The starting design was a 93-residue helical minibinder that laid its first and fourth helices against the strands and adjoining loops of a bacterial ATP synthase epsilon chain. All structures and binding effects described here were computed and should not be taken as experimental findings.

Target sequence: MVTQFNFELVSPEEKLISESAFQVTIPGQEGDVGVRAGHMSLVISMRPGVVTIQREENSVAEKIFIAGGFADIGQDHVTVLAEEAIPVANLSREKLEAELRDLEDDIKMADNDADIARIQNKKALVGVMLLSLAA

Starting binder sequence: VSLPEIVLLAARMTRRVLKRALKNANAEDKPKLEALLKRFKKVAKKVFGIEDVPDDFEISEPMKKMSDEELAALVRELIRITVEVVDIVSASQ

Backbone model:
């Protein structure tokens, strides 16, 4: 019985992960998608959230924050193309909270609706990152 | 989000990644990236009737005639092109 599949996570700047996995969970727009070997073919878009990678049946899952992107899911592989990807272990609550305060100040200084929307979207992403750190 | 919309979003990302990589390419990487650009242009021509993707492009008439399987295959090709571009750029760091 095949229990492993090839998992690849790539952002526009770098290839972050290329390895064998037992299970991954992907934050799809329509809901989280859990993938094991033999999953039906599927192409999805992703919402901002956390990809989890369990390398072996009894291993602790690694967590990667992604800002959005696409996943190609097949029977023996999963390829995630993320717009932005940061291992959750590399996130700093202190830096994220400081960034959120700066963004709140930036909204007060914004001159137009396009800048306000851009700043609000970035605030939402920082918020999701902070949630991924919460215990 | 429909499969045609996913094709549009993936095409814009692939175009952006290719343009940046070609702008920054060294002499060794440029022929490899040019080959990937040709692959991208084949997809763009099939999807849009032109060899490029406009910034605010809507779902095209050719896309409306494609099956879900054809659209998914195009997304897979666009993802593959992008991954190959990133592999080339990463190896040159």
């Amino acid at each position: 019985m095949v229990t492993q599949f090839n998992f690849e996570l790539v952002s526009p700047e770098e290839k972050l992960i290329s390895e064998s996995a037992f299970q991954v969970t992907i934050p799809g727009q329509e809901g989280d998608v859990g993938v094991r070997a033999g999953h039906m073919s599927l192409v999805i878009s992703m919402r901002p959230g956390v990809v989890t990678i369990q390398r072996e049946e009894n291993s602790v899952a690694e967590k990667i924050f992604i800002a959005g992107g696409f996943a190609d899911i097949g029977q023996d592989h999963v390829t995630v193309l993320a717009e932005e990807a940061i291992p959750v272990a590399n996130l700093s609550r202190e830096k994220l909270e400081a960034e959120l305060r700066d963004l709140e100040d930036d909204i007060k200084m914004a001159d137009n609706d396009a800048d306000i929307a851009r700043i609000q979207n970035k605030k939402a992403l920082v918020g999701v990152m902070l949630l991924s750190l919460a215990a | 989000v429909s499969l045609p919309e996913i094709v549009l979003l993936a095409a814009r990302m692939t175009r952006r990644v290719l343009k940046r990589a070609l702008k920054n390419a060294n002499a060794e990487d440029k022929p490899k990236l040019e080959a990937l650009l040709k692959r991208f242009k084949k997809v763009a021509k099939k999807v849009f009737g032109i060899e490029d993707v406009p910034d605010d492009f809507e779902i095209s008439e050719p896309m409306k005639k494609m099956s879900d399987e054809e659209l998914a295959a195009l997304v897979r090709e666009l993802i593959r092109i992008t991954v190959e571009v990133v592999d080339i750029v990463s190896a040159s760091q």

From the binder's first helix, Ile6, Leu9, Ala10 and Met13 gathered around target Phe70. Along the fourth, Val75, Ile79, Thr82, Val83 and Val86 covered a hydrophobic strip formed by target Val43, Leu81, Val10 and Pro12. Salt bridges joined binder Arg20, Arg76, Arg80 and Asp87 to target Glu13, Asp72, Glu8 and Lys15, respectively.

Carrying L9G+V75I+S90Q, the modelled complex appeared far more stable than the starting one. In the binder's fourth helix, Ser90 had only grazed the target, whereas the longer Gln90 lay against target Glu14 and hydrogen-bonded to the backbone of Lys15. Gly9 gave up most of the contact with target Phe70, and Ile75 stayed on target Val43. The new hydrogen bond plausibly helped, although its share was not isolated. This variant became the working design.

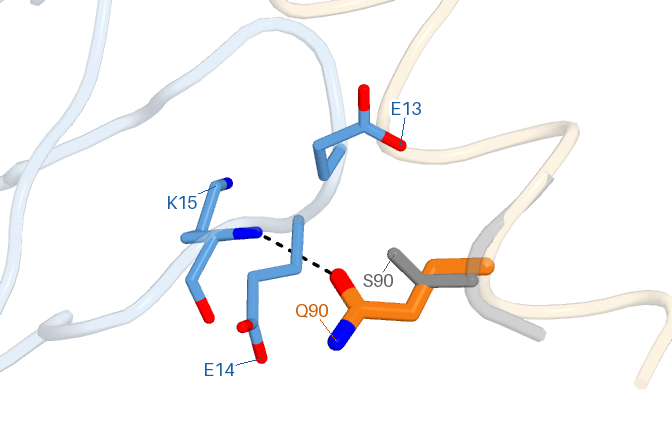
S90Q beside target Glu13, Glu14 and Lys15, with the old side chain in gray, the new one in orange and target residues in blue. In every panel, a dashed line is a polar contact in that particular model; the discussion ignores those that don't recur across predictions.

For the A10L+M13L+P62E variant, predicted binding deteriorated sharply. Leu10 still met target Phe70, but Leu13 kept only target Leu81, losing methionine's contact with Glu83. Position 62, in the binder's third helix, had no stable contact in either form. Shorter reach at 13 or crowding at 10 may have been responsible, and contacts gained elsewhere did not compensate.

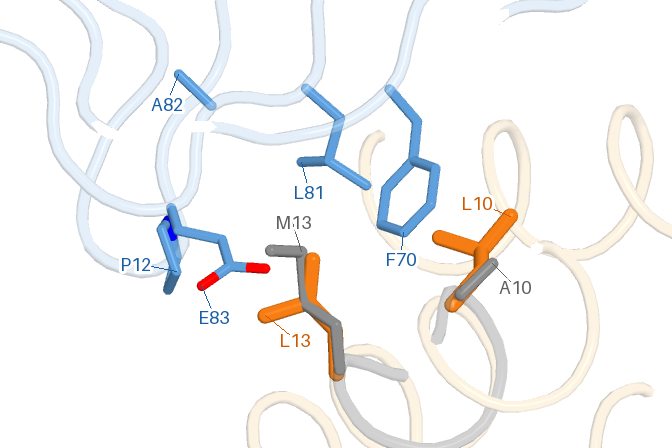
M13L and A10L near target Pro12, Phe70, Leu81 and Glu83.

The model suggested that R16L+A72K+T82I left affinity much lower than before. Leucine could not maintain the salt bridge from binder Arg16 to target Glu83, and Lys72 lost alanine's faint contact with target Val43. Ile82 remained on target Leu81, but binder Ile79 came away from it, while binder Ala10 and Arg80 also lost their partners. The disturbance thus seemed to spread beyond the substituted sites.

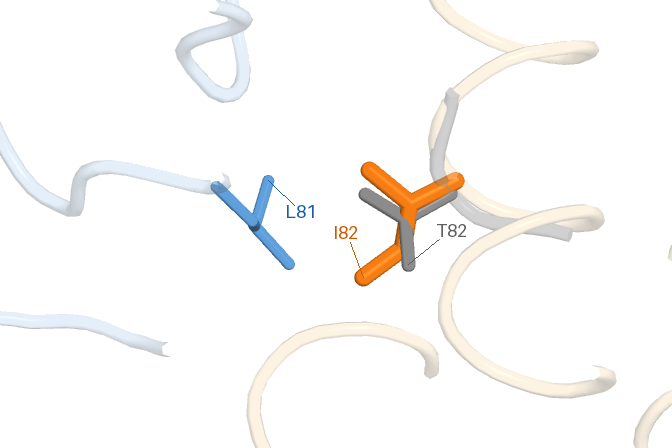
T82I beside target Leu81.

Within the binding region, A10W+R16H+D87W was predicted to disfavor binding strongly. The binder could not be placed reliably, so its new contacts were unknown. The substitutions removed the side chains that had paired with target Glu83 and Lys15 and put a large indole where a methyl group had met target Phe70, any of which could have been costly.

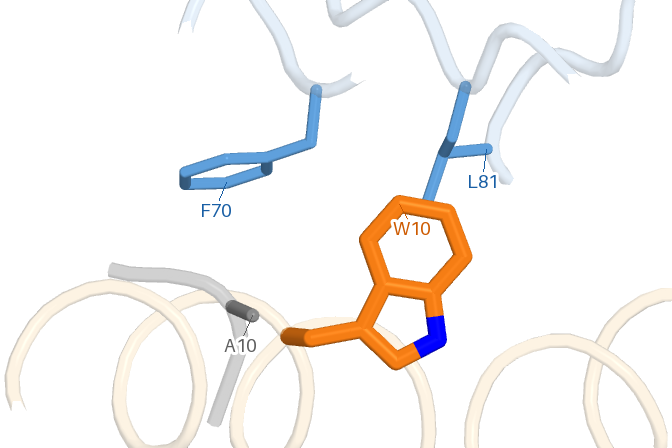
A10W with target Phe70 and Leu81.

With A10E+M13F+I75L, the computed complex appeared far less stable than that of the working design and had no dependable arrangement. A carboxylate at position 10 would be poorly solvated against target Phe70, and a rigid ring at 13 might not follow methionine's path across target Leu81 and Glu83. The effect of reshaping position 75, previously on target Val43, could not be separated from these.

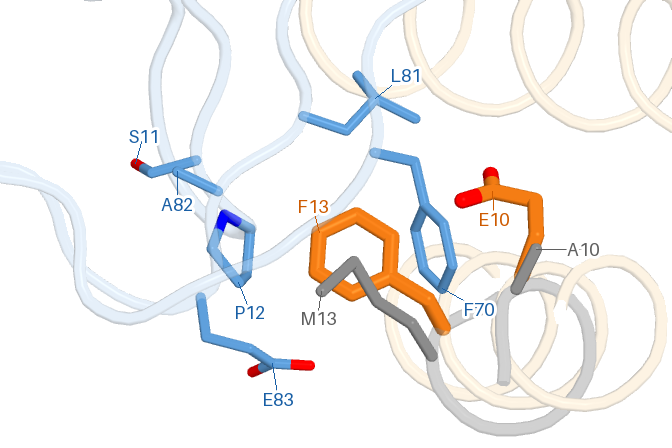
M13F and A10E among target Pro12, Phe70, Leu81 and Glu83.

For the I6L+D56S+I75V variant, binding was predicted to improve greatly. Binder Ile6 had touched target Ser45 and Phe70, and Leu6 reached target Val43 and Ile44 as well. Moving the branch one carbon farther from the backbone probably suited this patch, though the substitution was not tried alone. Val75 kept target Val43, loop position 56 stayed out of the interface, and binder Met13 engaged target Phe70 as binder Ala10 eased away. All three substitutions entered the working design.

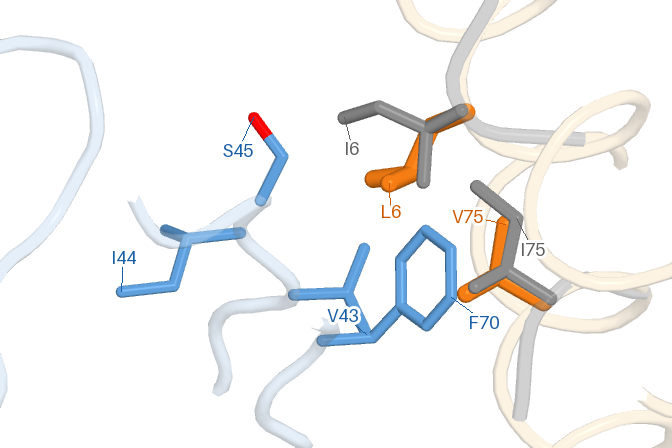
I6L and I75V with target Val43, Ile44, Ser45 and Phe70.

According to the model, L6F+R76K left affinity much lower. Phe6 retained target Ile44 and Ser45 but lost Val43 and Phe70, while Lys76 lay against target Val43 and Asp72 as arginine had. Binder Met13 also parted from target Phe70, and binder Ile79 from target Leu81, suggesting that the aromatic ring, the shorter lysine or both had loosened the surrounding packing.

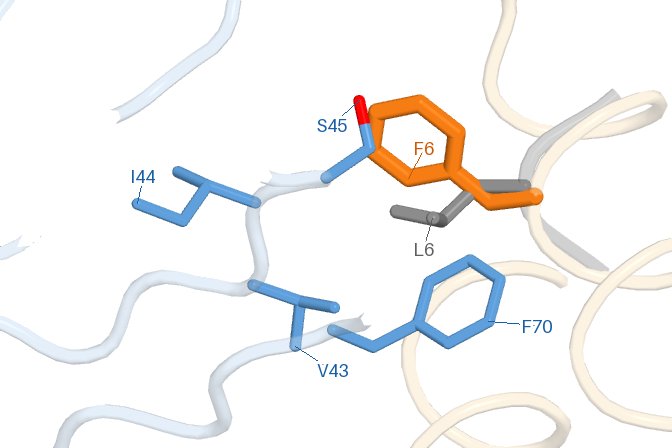
L6F with target Val43, Ile44, Ser45 and Phe70.

The pair R16V+R76L weighed heavily against predicted binding, and no trustworthy placement emerged. Binder Arg16 had paired with target Glu83, and binder Arg76 had stretched across target Val43 to Asp72. Shorter, uncharged side chains presumably left both acidic groups without suitable partners.

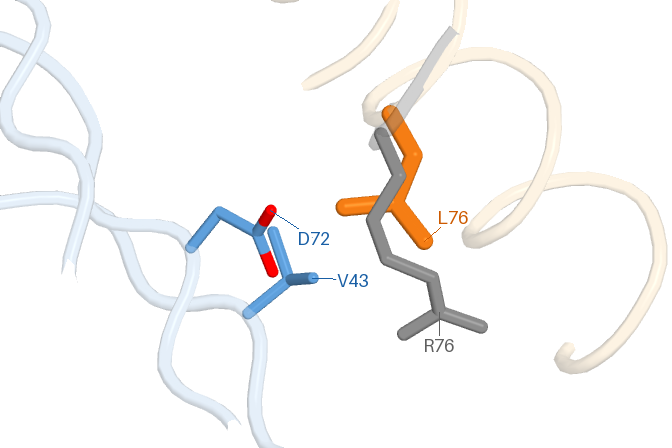
R76L beside target Val43 and Asp72.

Carrying L6W+A10R, the modelled complex appeared much less stable. Neither new side chain held a lasting contact, so all the packing made by binder Leu6 was surrendered, and binder Met13 lost target Phe70 too. This part of the interface apparently could not accommodate an indole together with a long, charged side chain.

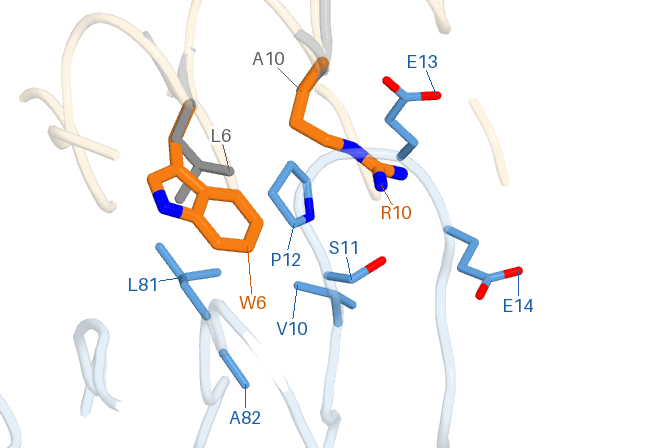
L6W and A10R, with the old binder laid onto the new pose, shown with target Val10, Pro12, Glu14 and Leu81.

For the A10F+V86D variant, expected binding fell steeply, and the binder's position became uncertain. Binder Val86 had rested on target Val10, Pro12 and Glu14, where aspartate would bring a negative charge against two nonpolar residues and another acid. Phenylalanine at 10 may also have crowded target Phe70.

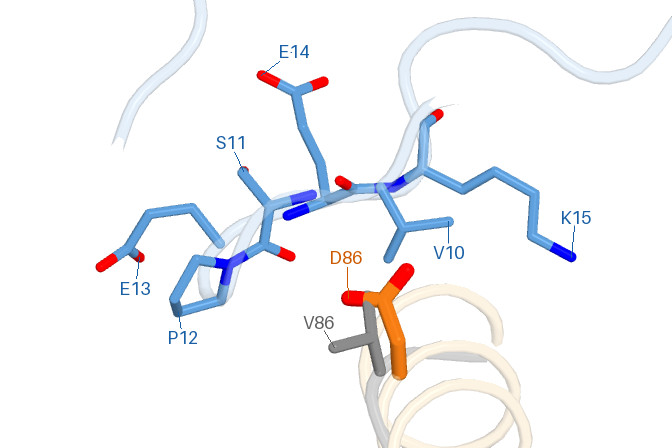
V86D, laid onto the earlier design's pose, near target Val10, Pro12 and Glu14.

The model indicated that R76N+V83K+Q90W left affinity far lower, and it offered no reliable geometry. Asparagine was probably too short to reproduce arginine's contacts with target Val43 and Asp72. Lys83 introduced charge where valine had met target Val10, and Trp90 lacked the amide that had suited the backbone of target Lys15.

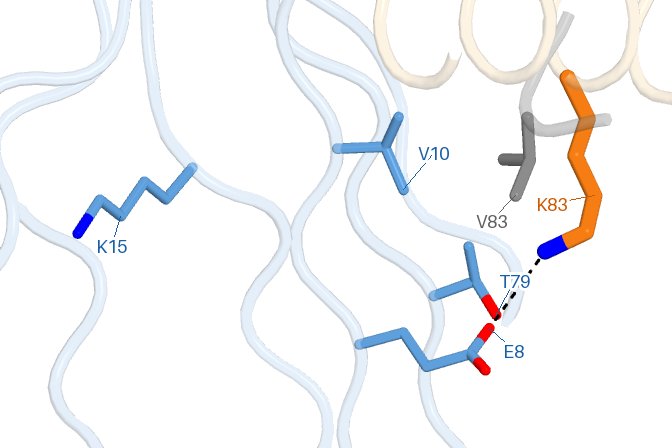
V83K among target Glu8, Val10, Lys15 and Thr79.

Within the binder's fourth helix, I79P+V86I+Q90V strongly disfavored computed binding, leaving the complex poorly defined. Proline tends to disrupt helices, and here it replaced an isoleucine spanning target Phe70 and Leu81. Val90 could make no side-chain hydrogen bond to target Lys15. Beside these likely penalties, the effect of the extra carbon at 86 could not be judged.

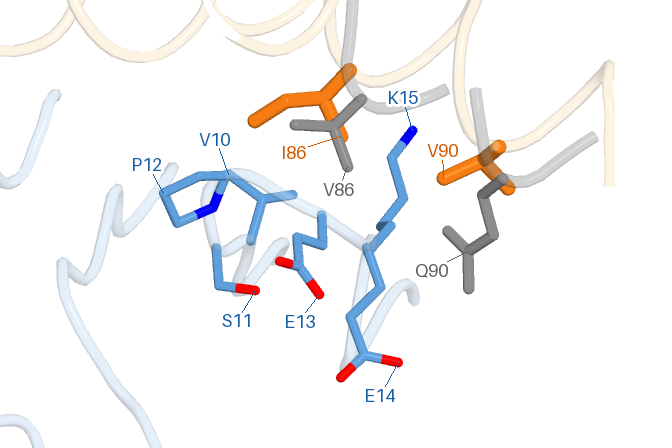
V86I and Q90V along target Val10 through Lys15.

With R20K+R80Q, the predicted complex appeared more stable than that of the working design. Binder Arg20 had formed a salt bridge with target Glu13 and a hydrogen bond to the backbone of Pro12, and Lys20 kept neither. Position 80 had no persistent contact by this stage and gained none. Binder Met13 newly reached target Pro12, but the contacts did not clearly explain the improvement. Both substitutions were carried forward.

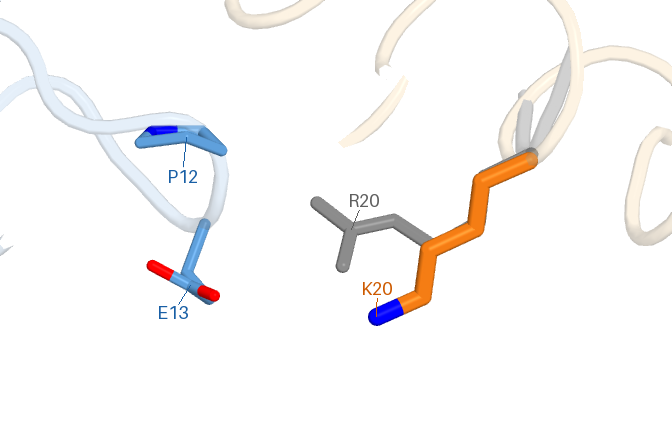
R20K beside target Pro12 and Glu13.

For the A10F+I79F+V86R variant, binding was predicted to weaken severely, and the binder found no credible placement. Two added rings may have overfilled the space around target Phe70 and Leu81 that binder Ala10 and Ile79 had occupied. Arg86, despite the nearby target Glu14, probably fitted poorly where valine had met target Val10 and Pro12.

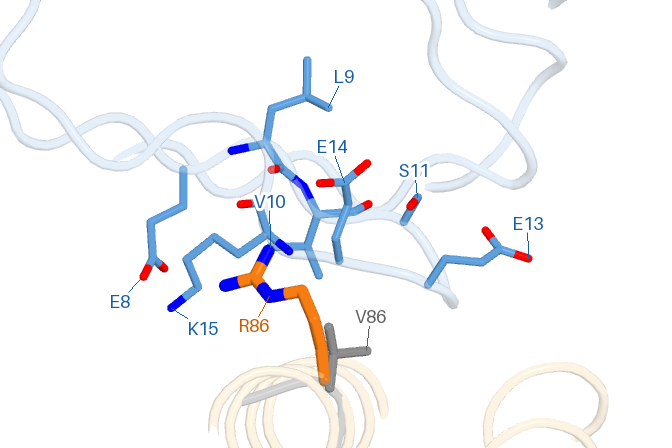
V86R, laid onto the earlier design's pose, near target Val10, Glu13, Glu14 and Lys15.

The model suggested that L6M+A27P+V75I left affinity about where it was. Met6 covered target Val43, Ile44, Ser45 and Phe70 as leucine had, consistent with a patch that accepts a flexible nonpolar chain. Ile75 kept target Val43, and loop position 27 remained outside the interface. Binder Met13 lost target Pro12 and Phe70 without evident net cost. The working design was left as it stood.

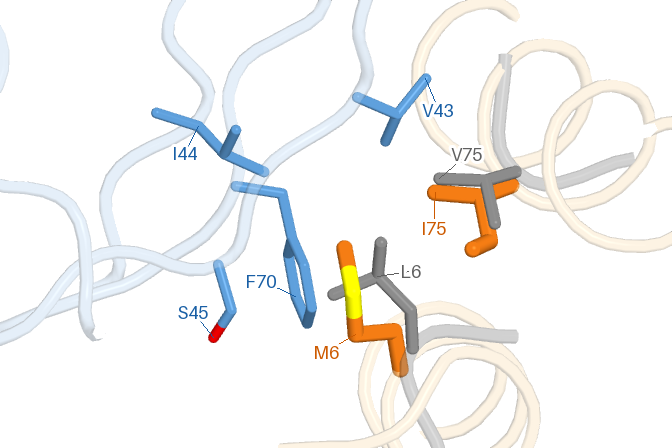
L6M and V75I with target Val43, Ile44, Ser45 and Phe70.

Within the binding region, V1T+V83W was predicted to disfavor binding strongly. The binder's first residue shifted from target Gln29 to Ser45, while Trp83 kept target Val10 and added Glu8 and Lys15. The broader contact did not explain the loss, although the indole may have been too bulky for a site that valine had filled.

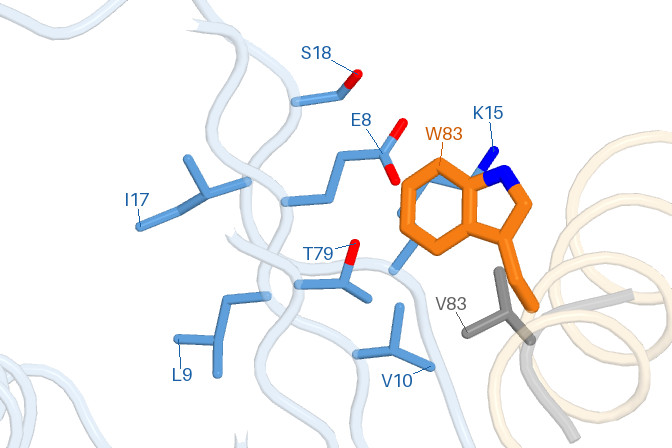
V83W among target Glu8, Val10, Lys15 and Thr79.

The best design overall was the one reached with R20K+R80Q. It differed from the start by I6L+L9G+R20K+D56S+R80Q+S90Q and was predicted to bind far better.

Final binder sequence: VSLPELVLGAARMTRRVLKKALKNANAEDKPKLEALLKRFKKVAKKVFGIEDVPDSFEISEPMKKMSDEELAALVRELIQITVEVVDIVQASQ

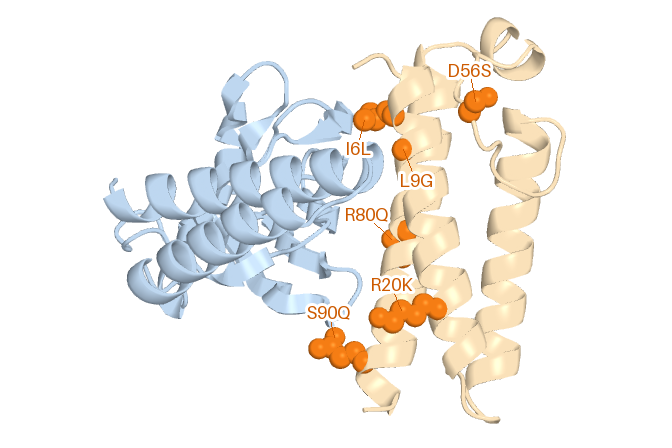
The final complex, with the target in pale blue, the binder in pale orange and side chains that differ from the start as orange spheres.

The predictions favored a binder that covered target Phe70, Leu81, Val43, Val10 and Pro12 with nonpolar side chains of modest size. In the binder's first helix, that meant leucine or perhaps methionine at 6, alanine at 10 and methionine at 13. In the fourth, it meant valine or isoleucine at 75, isoleucine at 79, and valine at 83 and 86, alongside Thr82. Around this core, the favored designs paired binder Arg16, Arg76 and Asp87 with target Glu83, Asp72 and Lys15, and offered binder Gln90 to the target backbone, while arginine was dispensable at 20 and 80. Although substitutions were always assessed in groups, the predictions argued against aromatic or charged side chains in the core, proline within the fourth helix, and removal of the partners of target Glu83 and Asp72.